# Designing a nanobody against a DUF3553 domain protein

The target, a DUF3553 domain-containing protein from a Chloroflexota bacterium: MTKYIWRVKTRLPERYLTPCKVLARGKMNTCLVEFEDGYQVTTSRNYVMKWETMQRKLAKRSLKKSDISKNSNA

The starting nanobody: QVQLQESGGGLVQAGGSLRLSCAASGSDSILDLMGWYRQAPGKLRELVAAITSKMYEFYADSVKGRFTISRDNAKNTVYLQMNSLKAEDTAVYYCNALDATLYREYVYWGQGTQVTVSS

Co-folded model of the target and the binder:
Amino acid sequence: MTKYIWRVKTRLPERYLTPCKVLARGKMNTCLVEFEDGYQVTTSRNYVMKWETMQRKLAKRSLKKSDISKNSNA
Amino acid sequence: QVQLQESGGGLVQAGGSLRLSCAASGSDSILDLMGWYRQAPGKLRELVAAITSKMYEFYADSVKGRFTISRDNAKNTVYLQMNSLKAEDTAVYYCNALDATLYREYVYWGQGTQVTVSS
Repeated sequence: MTKYIWRVKTRLPERYLTPCKVLARGKMNTCLVEFEDGYQVTTSRNYVMKWETMQRKLAKRSLKKSDISKNSNA
Repeated sequence: QVQLQESGGGLVQAGGSLRLSCAASGSDSILDLMGWYRQAPGKLRELVAAITSKMYEFYADSVKGRFTISRDNAKNTVYLQMNSLKAEDTAVYYCNALDATLYREYVYWGQGTQVTVSS
């Protein structure tokens, strides 16, 4: 019953932030992921994240309104 | 530049209801995630509820069954219906949004609106 989300737009961008499950772990940091519509994909575990981790990450961002593009540094 | 404007906060008696609204301006696209966080004095800011552009909803356990999040994607506006309010819900409520491109995530915060629940 672990709640994961699809965390990237570089792959399967149509599924960005949609809920999913990790059904199995594979070799070399891979996993089998199932979305709520039953679609399954074997992918890197780096492309999913627990929802709780995402919300804690967002909660830590500064309340100061000075950000223009902190995540966009080249 | 995306700007978030909250409204609907105020003083309410325990057991009462409030509806918060947050309108985003300055975006050409639908924001990927919108939601509400809250912070009481002396506490860390915590998630209350969030909703994706595809209408997936997430709630903190403490508000499940009492609060309902919704959004109007055409207006880039998120709403929080807060029912059965308790003193513990007293906090500043902040609107939050995440907008992402292929390699960048932009996070925006509103200025906050005070919700005070009196006994």

The starting design covers a target helix bearing W51, Q55 and R61, strand residues I5, T18 and P19, and loop residues K9, T10 and Y16. All structures and outcomes here are computed, and none comes from an experiment.

Numbering is sequential along each chain, with no antibody scheme applied. Mutations are always in the nanobody, and each variant is made from and compared with the best design so far, called the reference.

## CDR3 and its neighbors

What do A100F, L102F and E105L do together? In CDR3, A100 rests on target K9 and Y16, with a backbone hydrogen bond to K9. L102 touches target K9 and T10, and E105 forms a salt bridge with target K57.

Result: Predicted affinity is far lower, and no reliable pose emerges. Added bulk or the lost charge could be responsible.

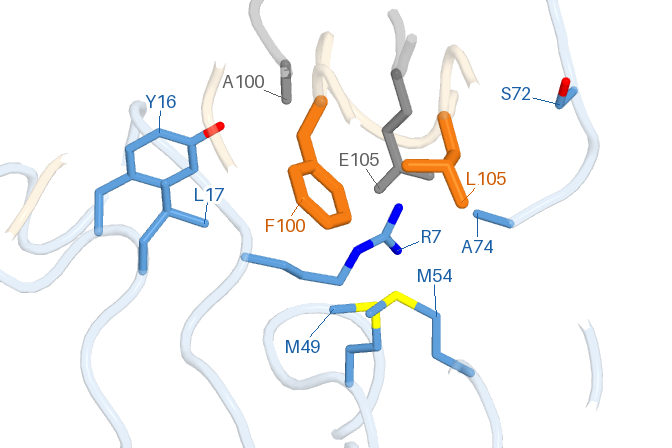
A100F and E105L near target R7, Y16 and M54, with old side chains gray, new ones orange and target residues blue. The close-ups each come from a single predicted structure, whose polar contacts are dashed; only those that persist from model to model count as bonds in the text.

How does D32N fare with F58L and L102F? D32 in CDR1 pairs with target K9 and leans on Y16, F58 in CDR2 contacts target I5 and W51, and L102 lies against target K9 and T10.

Result: The set is predicted to be damaging. The pose shifts, N32 keeps only target Y16, the new leucine meets target W51 and Q55, and F102 keeps only target T10. Losing the salt bridges to target K9 and K57 may contribute.

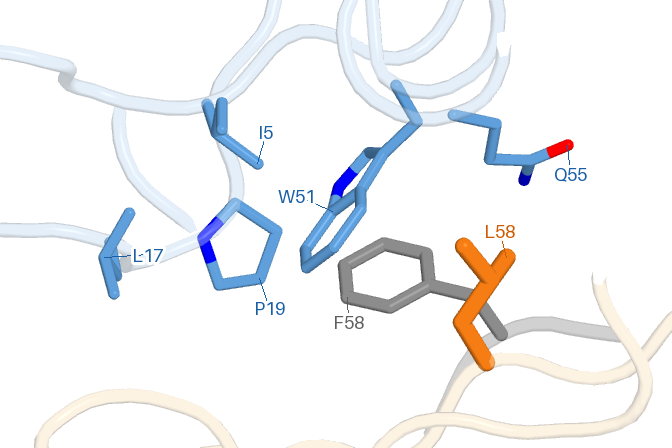
F58L with target I5, W51 and Q55.

What about E105D alone, which shortens the acid paired with target K57?

Result: Predicted affinity falls sharply, and the complex cannot be modelled with confidence. Aspartate may not reach the lysine, though there are no contacts to confirm this.

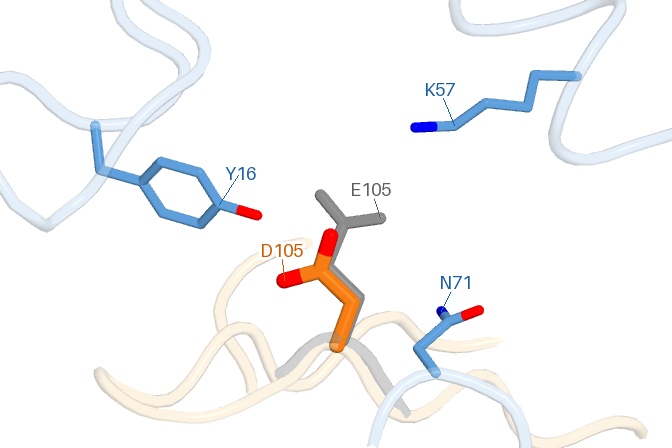
E105D laid onto the reference pose, with target Y16, K57 and N71.

## CDR1, CDR2 and position 100

What follows from L33E, A100S and Y103F? L33 in CDR1 sits against target W51, A100 against target K9 and Y16, and Y103 in CDR3 has no lasting contact.

Result: This combination is predicted to be advantageous and becomes the reference. In a shifted pose, E33 touches target M54 and forms salt bridges with K57 and R61, while framework Y37 moves from target Q55 and A59 to L58 and S62. S100 keeps the backbone bond and adds a hydrogen bond to target Y16, and F103 still has no steady partner. An acid plausibly suits this basic helix, but the variant isolates no single mutation.

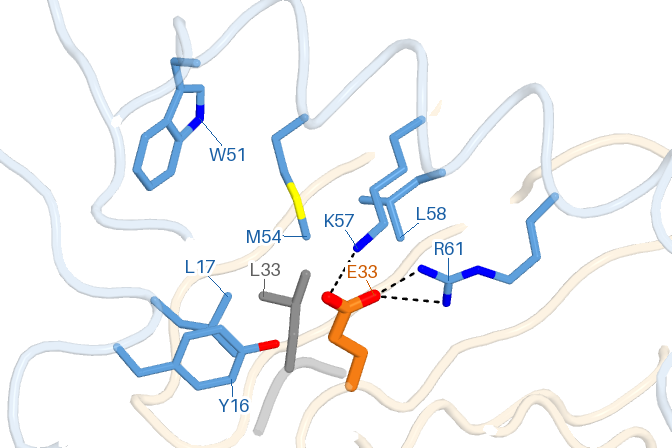
L33E with target W51, M54, K57 and R61.

How does F58M compare? The F58 ring now lies across target W51, M54, Q55 and L58.

Result: The mutation is predicted to be highly damaging. Methionine keeps the other partners but loses target Q55, as does the backbone of nanobody Y59. A flat, rigid ring probably covers this helix face better than a flexible chain.

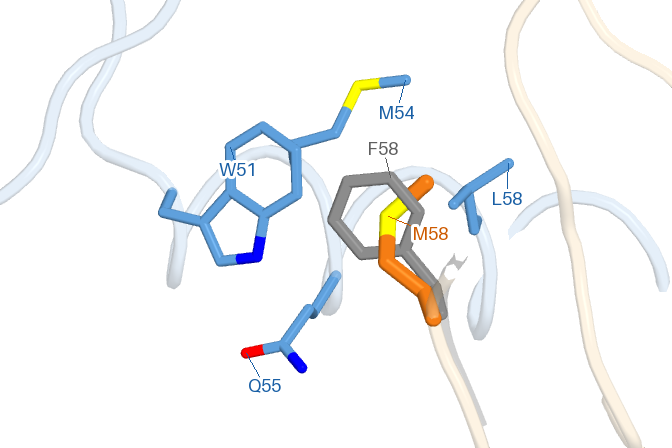
F58M with target W51, M54, Q55 and L58.

What happens with E33D, T52V and S100R? E33 engages target M54, K57 and R61, T52 in CDR2 touches target L17, and S100 bonds to target K9 and Y16.

Result: Predicted affinity is much lower, with no dependable pose. A shorter acid may miss the basic residues, but the other mutations could also matter.

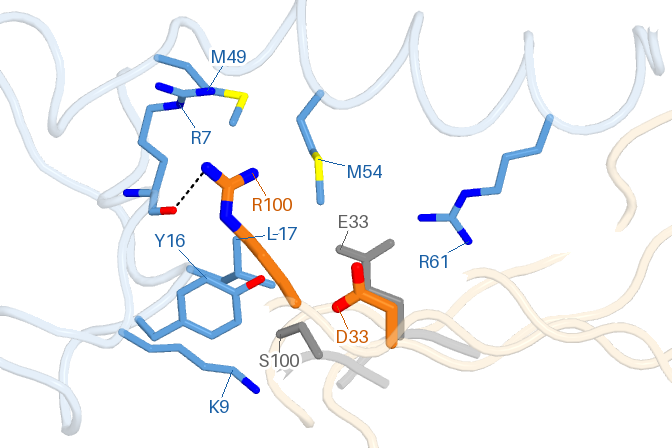
E33D and S100R near target K9, Y16 and R61.

What does S100D do, placing an acid where serine hydrogen-bonds to target K9 and Y16?

Result: It is predicted to be tolerated, and the reference stands. D100 keeps both bonds, while nanobody L102 leaves target T10. No new salt bridge forms with the lysine, which may be why the charge brings no gain.

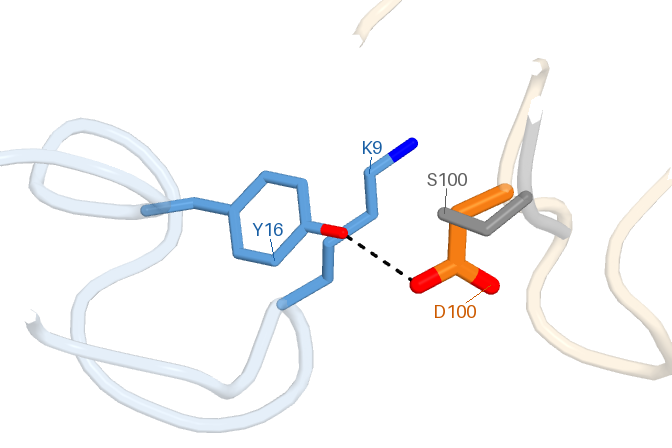
S100D with target K9 and Y16.

## Along the helix and beside the K9 loop

How do A50W, N96Y and L98Q fare? A50 in CDR2 touches target L58. In CDR3, N96 hydrogen-bonds to target R61 and L98 rests against it.

Result: Together they are predicted to be very damaging. W50 spreads over target W51, M54 and L58, and both Y96 and Q98 bond to target R61. However, the pose shifts and E33 loses target M54 and K57, so the larger side chains may be displacing useful contacts.

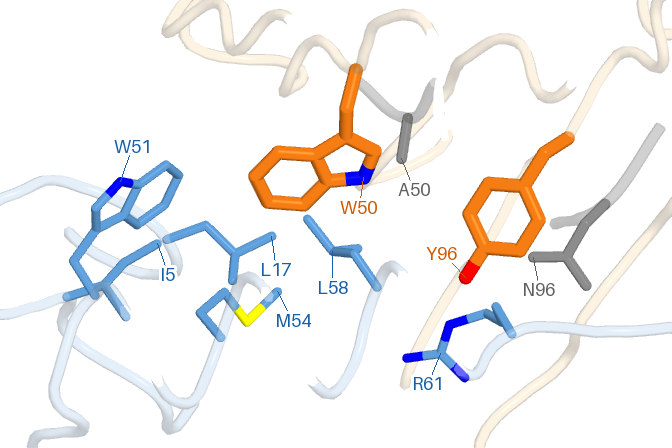
A50W and N96Y with target W51, M54, L58 and R61.

What about S100R by itself, replacing the serine bonded to target K9 and Y16?

Result: Predicted affinity is about unchanged. R100 keeps both bonds and lies against target Y16, perhaps offsetting losses elsewhere: E33 and E105 release target K57, and V107 leaves target R61. This suggests that arginine alone did not cause the decline seen with E33D and T52V.

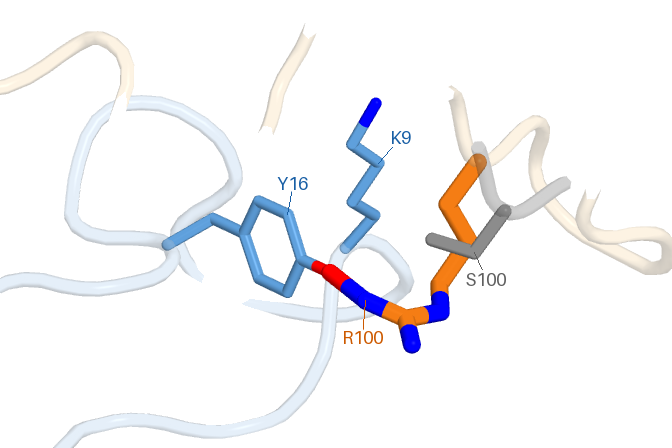
S100R with target K9 and Y16.

What comes of E33L, F58S and S100L? E33 pairs with target K57 and R61, F58 covers the helix around target W51, and S100 bonds to target K9 and Y16.

Result: The trio is predicted to be severely damaging, and no trustworthy pose is found. It removes a charge, a ring and a hydroxyl at once, so the cost cannot be apportioned.

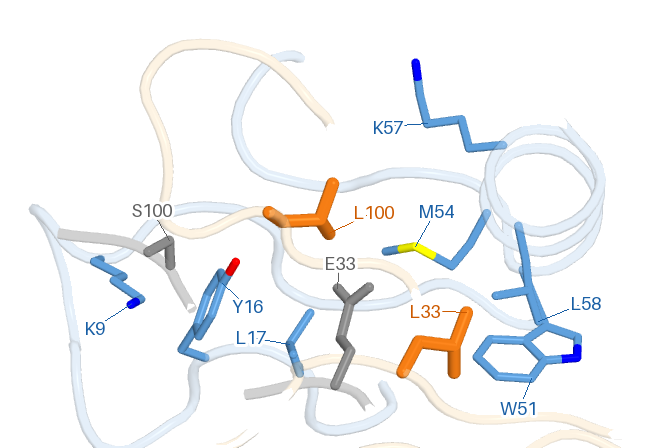
E33L and S100L near target K9, Y16, M54 and K57.

How does S100N compare, with an amide in place of the serine hydroxyl beside target K9 and Y16?

Result: Predicted affinity is higher, and this variant becomes the reference. N100 keeps both hydrogen bonds and also fits against both residues, although L102 loses target T10. A compact, neutral amide may combine bonding and close fit better than serine, aspartate or arginine does.

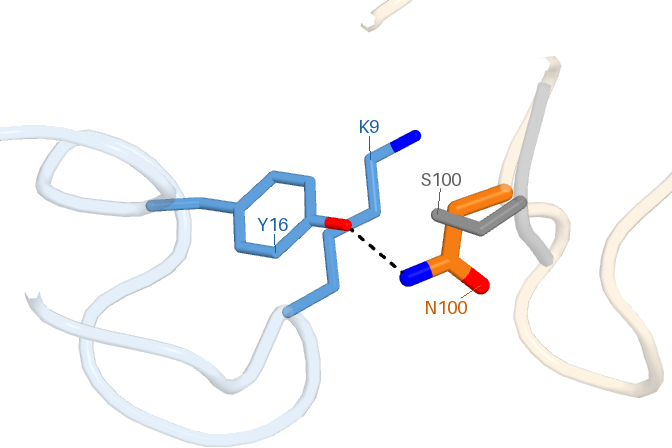
S100N with target K9 and Y16.

## The CDR1 acids and surrounding loops

What does E33Y do? In the current reference, E33 touches target M54 and forms a salt bridge with R61.

Result: A large drop in affinity is predicted. Y33 bonds to target Q55 and contacts L58, and the pose shifts, breaking the hydrogen bonds from framework Y37 and R45 to target L58 and S62. The salt bridge probably helps set the nanobody's position along the helix.

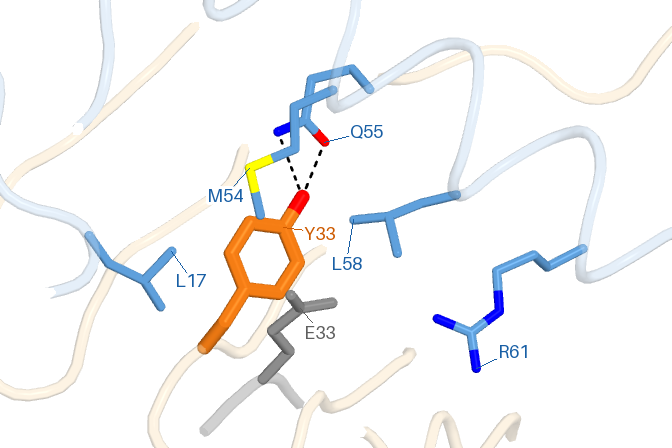
E33Y with target M54, Q55, L58 and R61.

And D32W, at the aspartate that pairs with target K9 and leans on Y16?

Result: This is predicted to be strongly damaging. Tryptophan touches both residues, and nanobody K54 gains a bond to the backbone of target E14. Neither seems to make up for the missing salt bridge.

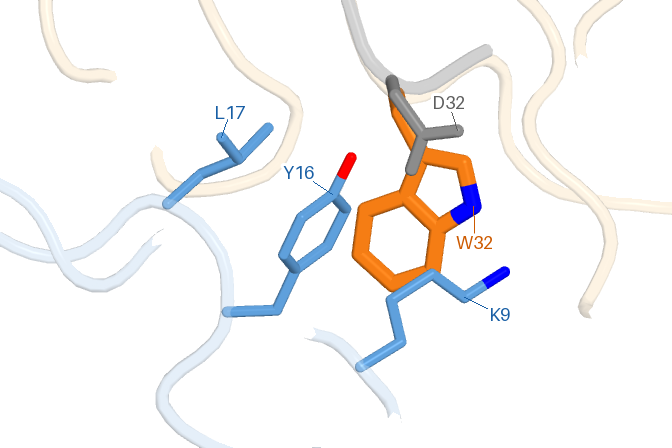
D32W with target K9, Y16 and L17.

How do D32E, F58Y and R104K fare together? D32 engages target K9 and Y16, F58 covers target W51, M54, Q55 and L58, and R104 in CDR3 has no stable partner.

Result: Predicted affinity is far lower, although each mutated position keeps the contacts it had. Y56 loses target T18 and N100 fits less closely against target K9, but these changes hardly explain so large a decline.

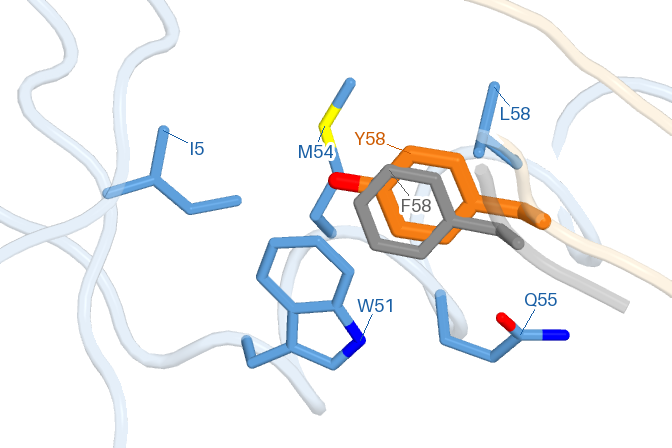
F58Y with target W51, M54, Q55 and L58.

What follows from D32S, L98V and Y108F? D32 pairs with target K9, L98 rests on target R61, and Y108 in CDR3 only grazes target I68.

Result: The combination is predicted to be highly damaging. S32 merely brushes target Y16 and L17, V98 stays on target R61, and F108 skims target S69. E105 gains a salt bridge to target R61 while N96 loses its bond there. Removing the K9 salt bridge is a plausible cause, in line with D32W.

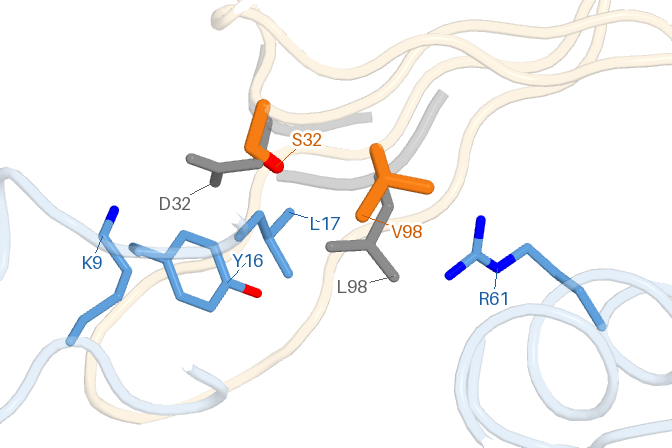
D32S and L98V with target K9, Y16 and R61.

What happens with E33L, K54G and N100S? E33 holds target M54 and R61, K54 in CDR2 bonds to the backbone of target Y16 and touches T18, and N100 nestles against target K9 and Y16.

Result: Predicted affinity drops steeply. L33 turns to target W51, G54 makes no lasting contact, and S100 retains the asparagine's partners. The pose shifts and Y37 returns to target Q55 and A59, which may reflect the lost R61 salt bridge.

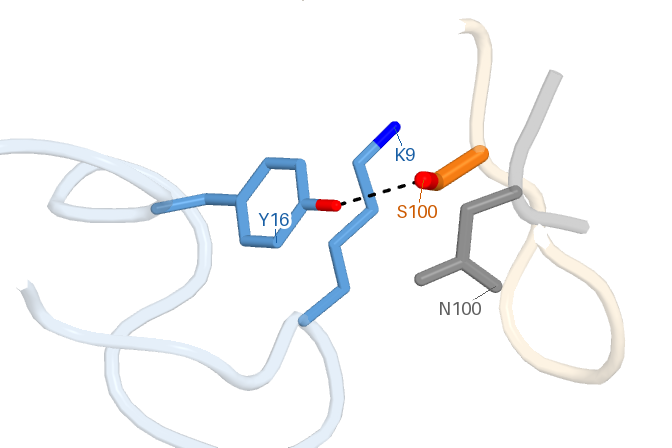
N100S with target K9 and Y16.

## CDR2 and the strand beside the helix

What does T52F do, putting a ring where threonine touches target L17?

Result: It is predicted to be very damaging. F52 reaches target L17, W51, M54 and L58, but E33 and F58 both lose target M54, and K54 loses its bond to target Y16. The ring probably crowds its neighbors out of place.

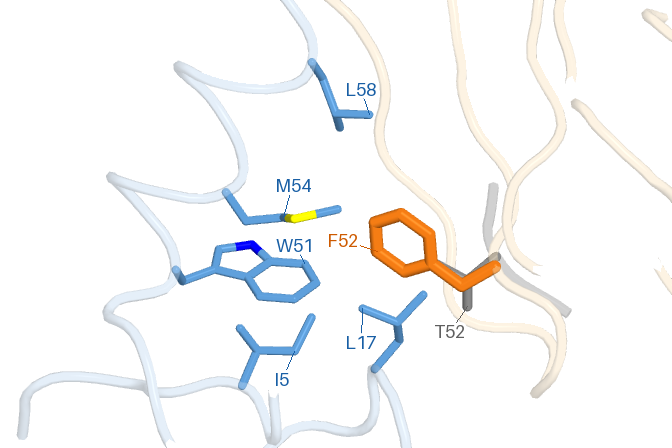
T52F with target L17, W51, M54 and L58.

What about E33L alone, restoring the starting leucine where glutamate meets target M54 and R61?

Result: Predicted affinity is much lower. L33 settles on target W51, and the pose shifts, with Y37 and R45 losing their bonds to target L58 and S62, as with E33Y. This isolates position 33 and suggests that the glutamate contributed to the earlier gain with A100S and Y103F.

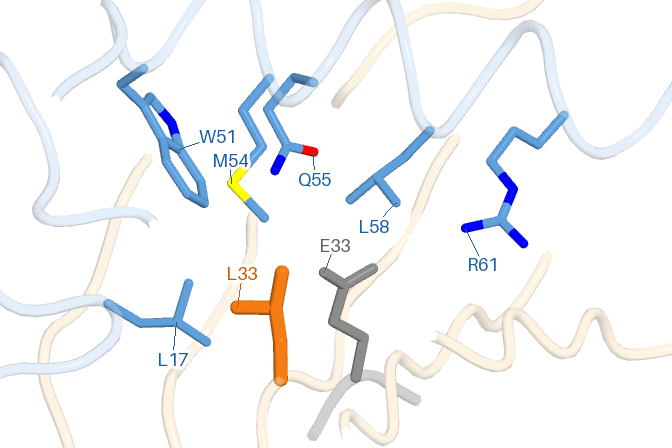
E33L with target W51, M54 and R61.

How do Y56F, V107L and Y108D compare? Y56 in CDR2 lies on target T18, P19, E36 and W51 and hydrogen-bonds to E36. V107 in CDR3 touches target R61, and Y108 grazes target I68.

Result: The set is predicted to be severely damaging. F56 keeps its neighbors but cannot make the hydrogen bond, and neither L107 nor D108 holds a steady contact. The pose shifts, and N96 and N100 lose their bonds to target R61 and Y16. These losses probably add up.

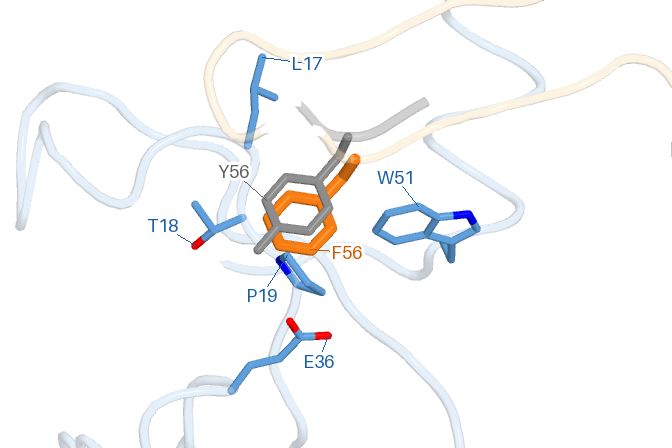
Y56F with target T18, P19, E36 and W51.

## What this target wants

The best design carries L33E, A100N and Y103F. It has a confidently modelled interface and far higher predicted affinity than the start.

Its sequence: QVQLQESGGGLVQAGGSLRLSCAASGSDSILDEMGWYRQAPGKLRELVAAITSKMYEFYADSVKGRFTISRDNAKNTVYLQMNSLKAEDTAVYYCNALDNTLFREYVYWGQGTQVTVSS

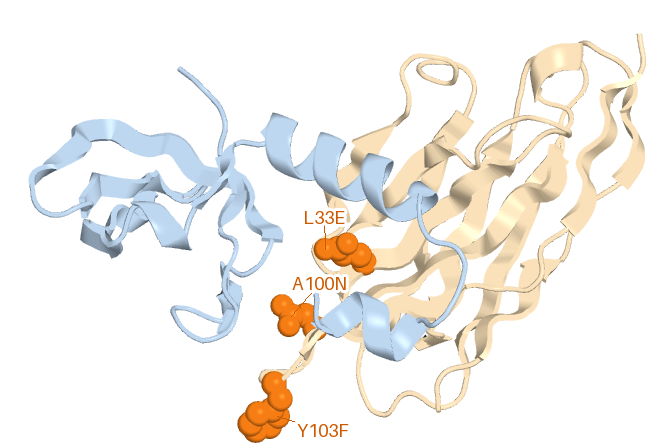
The final complex, with the target pale blue, the nanobody pale orange and the side chains that differ from the start as orange spheres.

The predictions favor acids facing the target's basic residues: aspartate at nanobody position 32 for target K9, and glutamate at 33 for target R61. They favor phenylalanine at 58 across the helix face around target W51 and a modest side chain at 52 beside target L17. Position 100 accepts several polar residues, with asparagine predicted to be best against target K9 and Y16.

Other modelled contacts support these, though none was tested alone. Nanobody Y56 bonds to target E36, N96, L98 and V107 surround target R61, and framework Y37, R45, L47 and W109 line the helix from target L58 to S62. F103 has no steady contact and no demonstrated benefit.

The predictions argue against neutralizing either CDR1 acid, giving up the ring at 58, or adding a bulky ring at 52. Shortening E105 is also disfavored in the starting design, although its salt bridge is absent from the final one. Extra contacts made by a larger side chain tend not to pay when they displace the charge pairs and hydrogen bonds around it.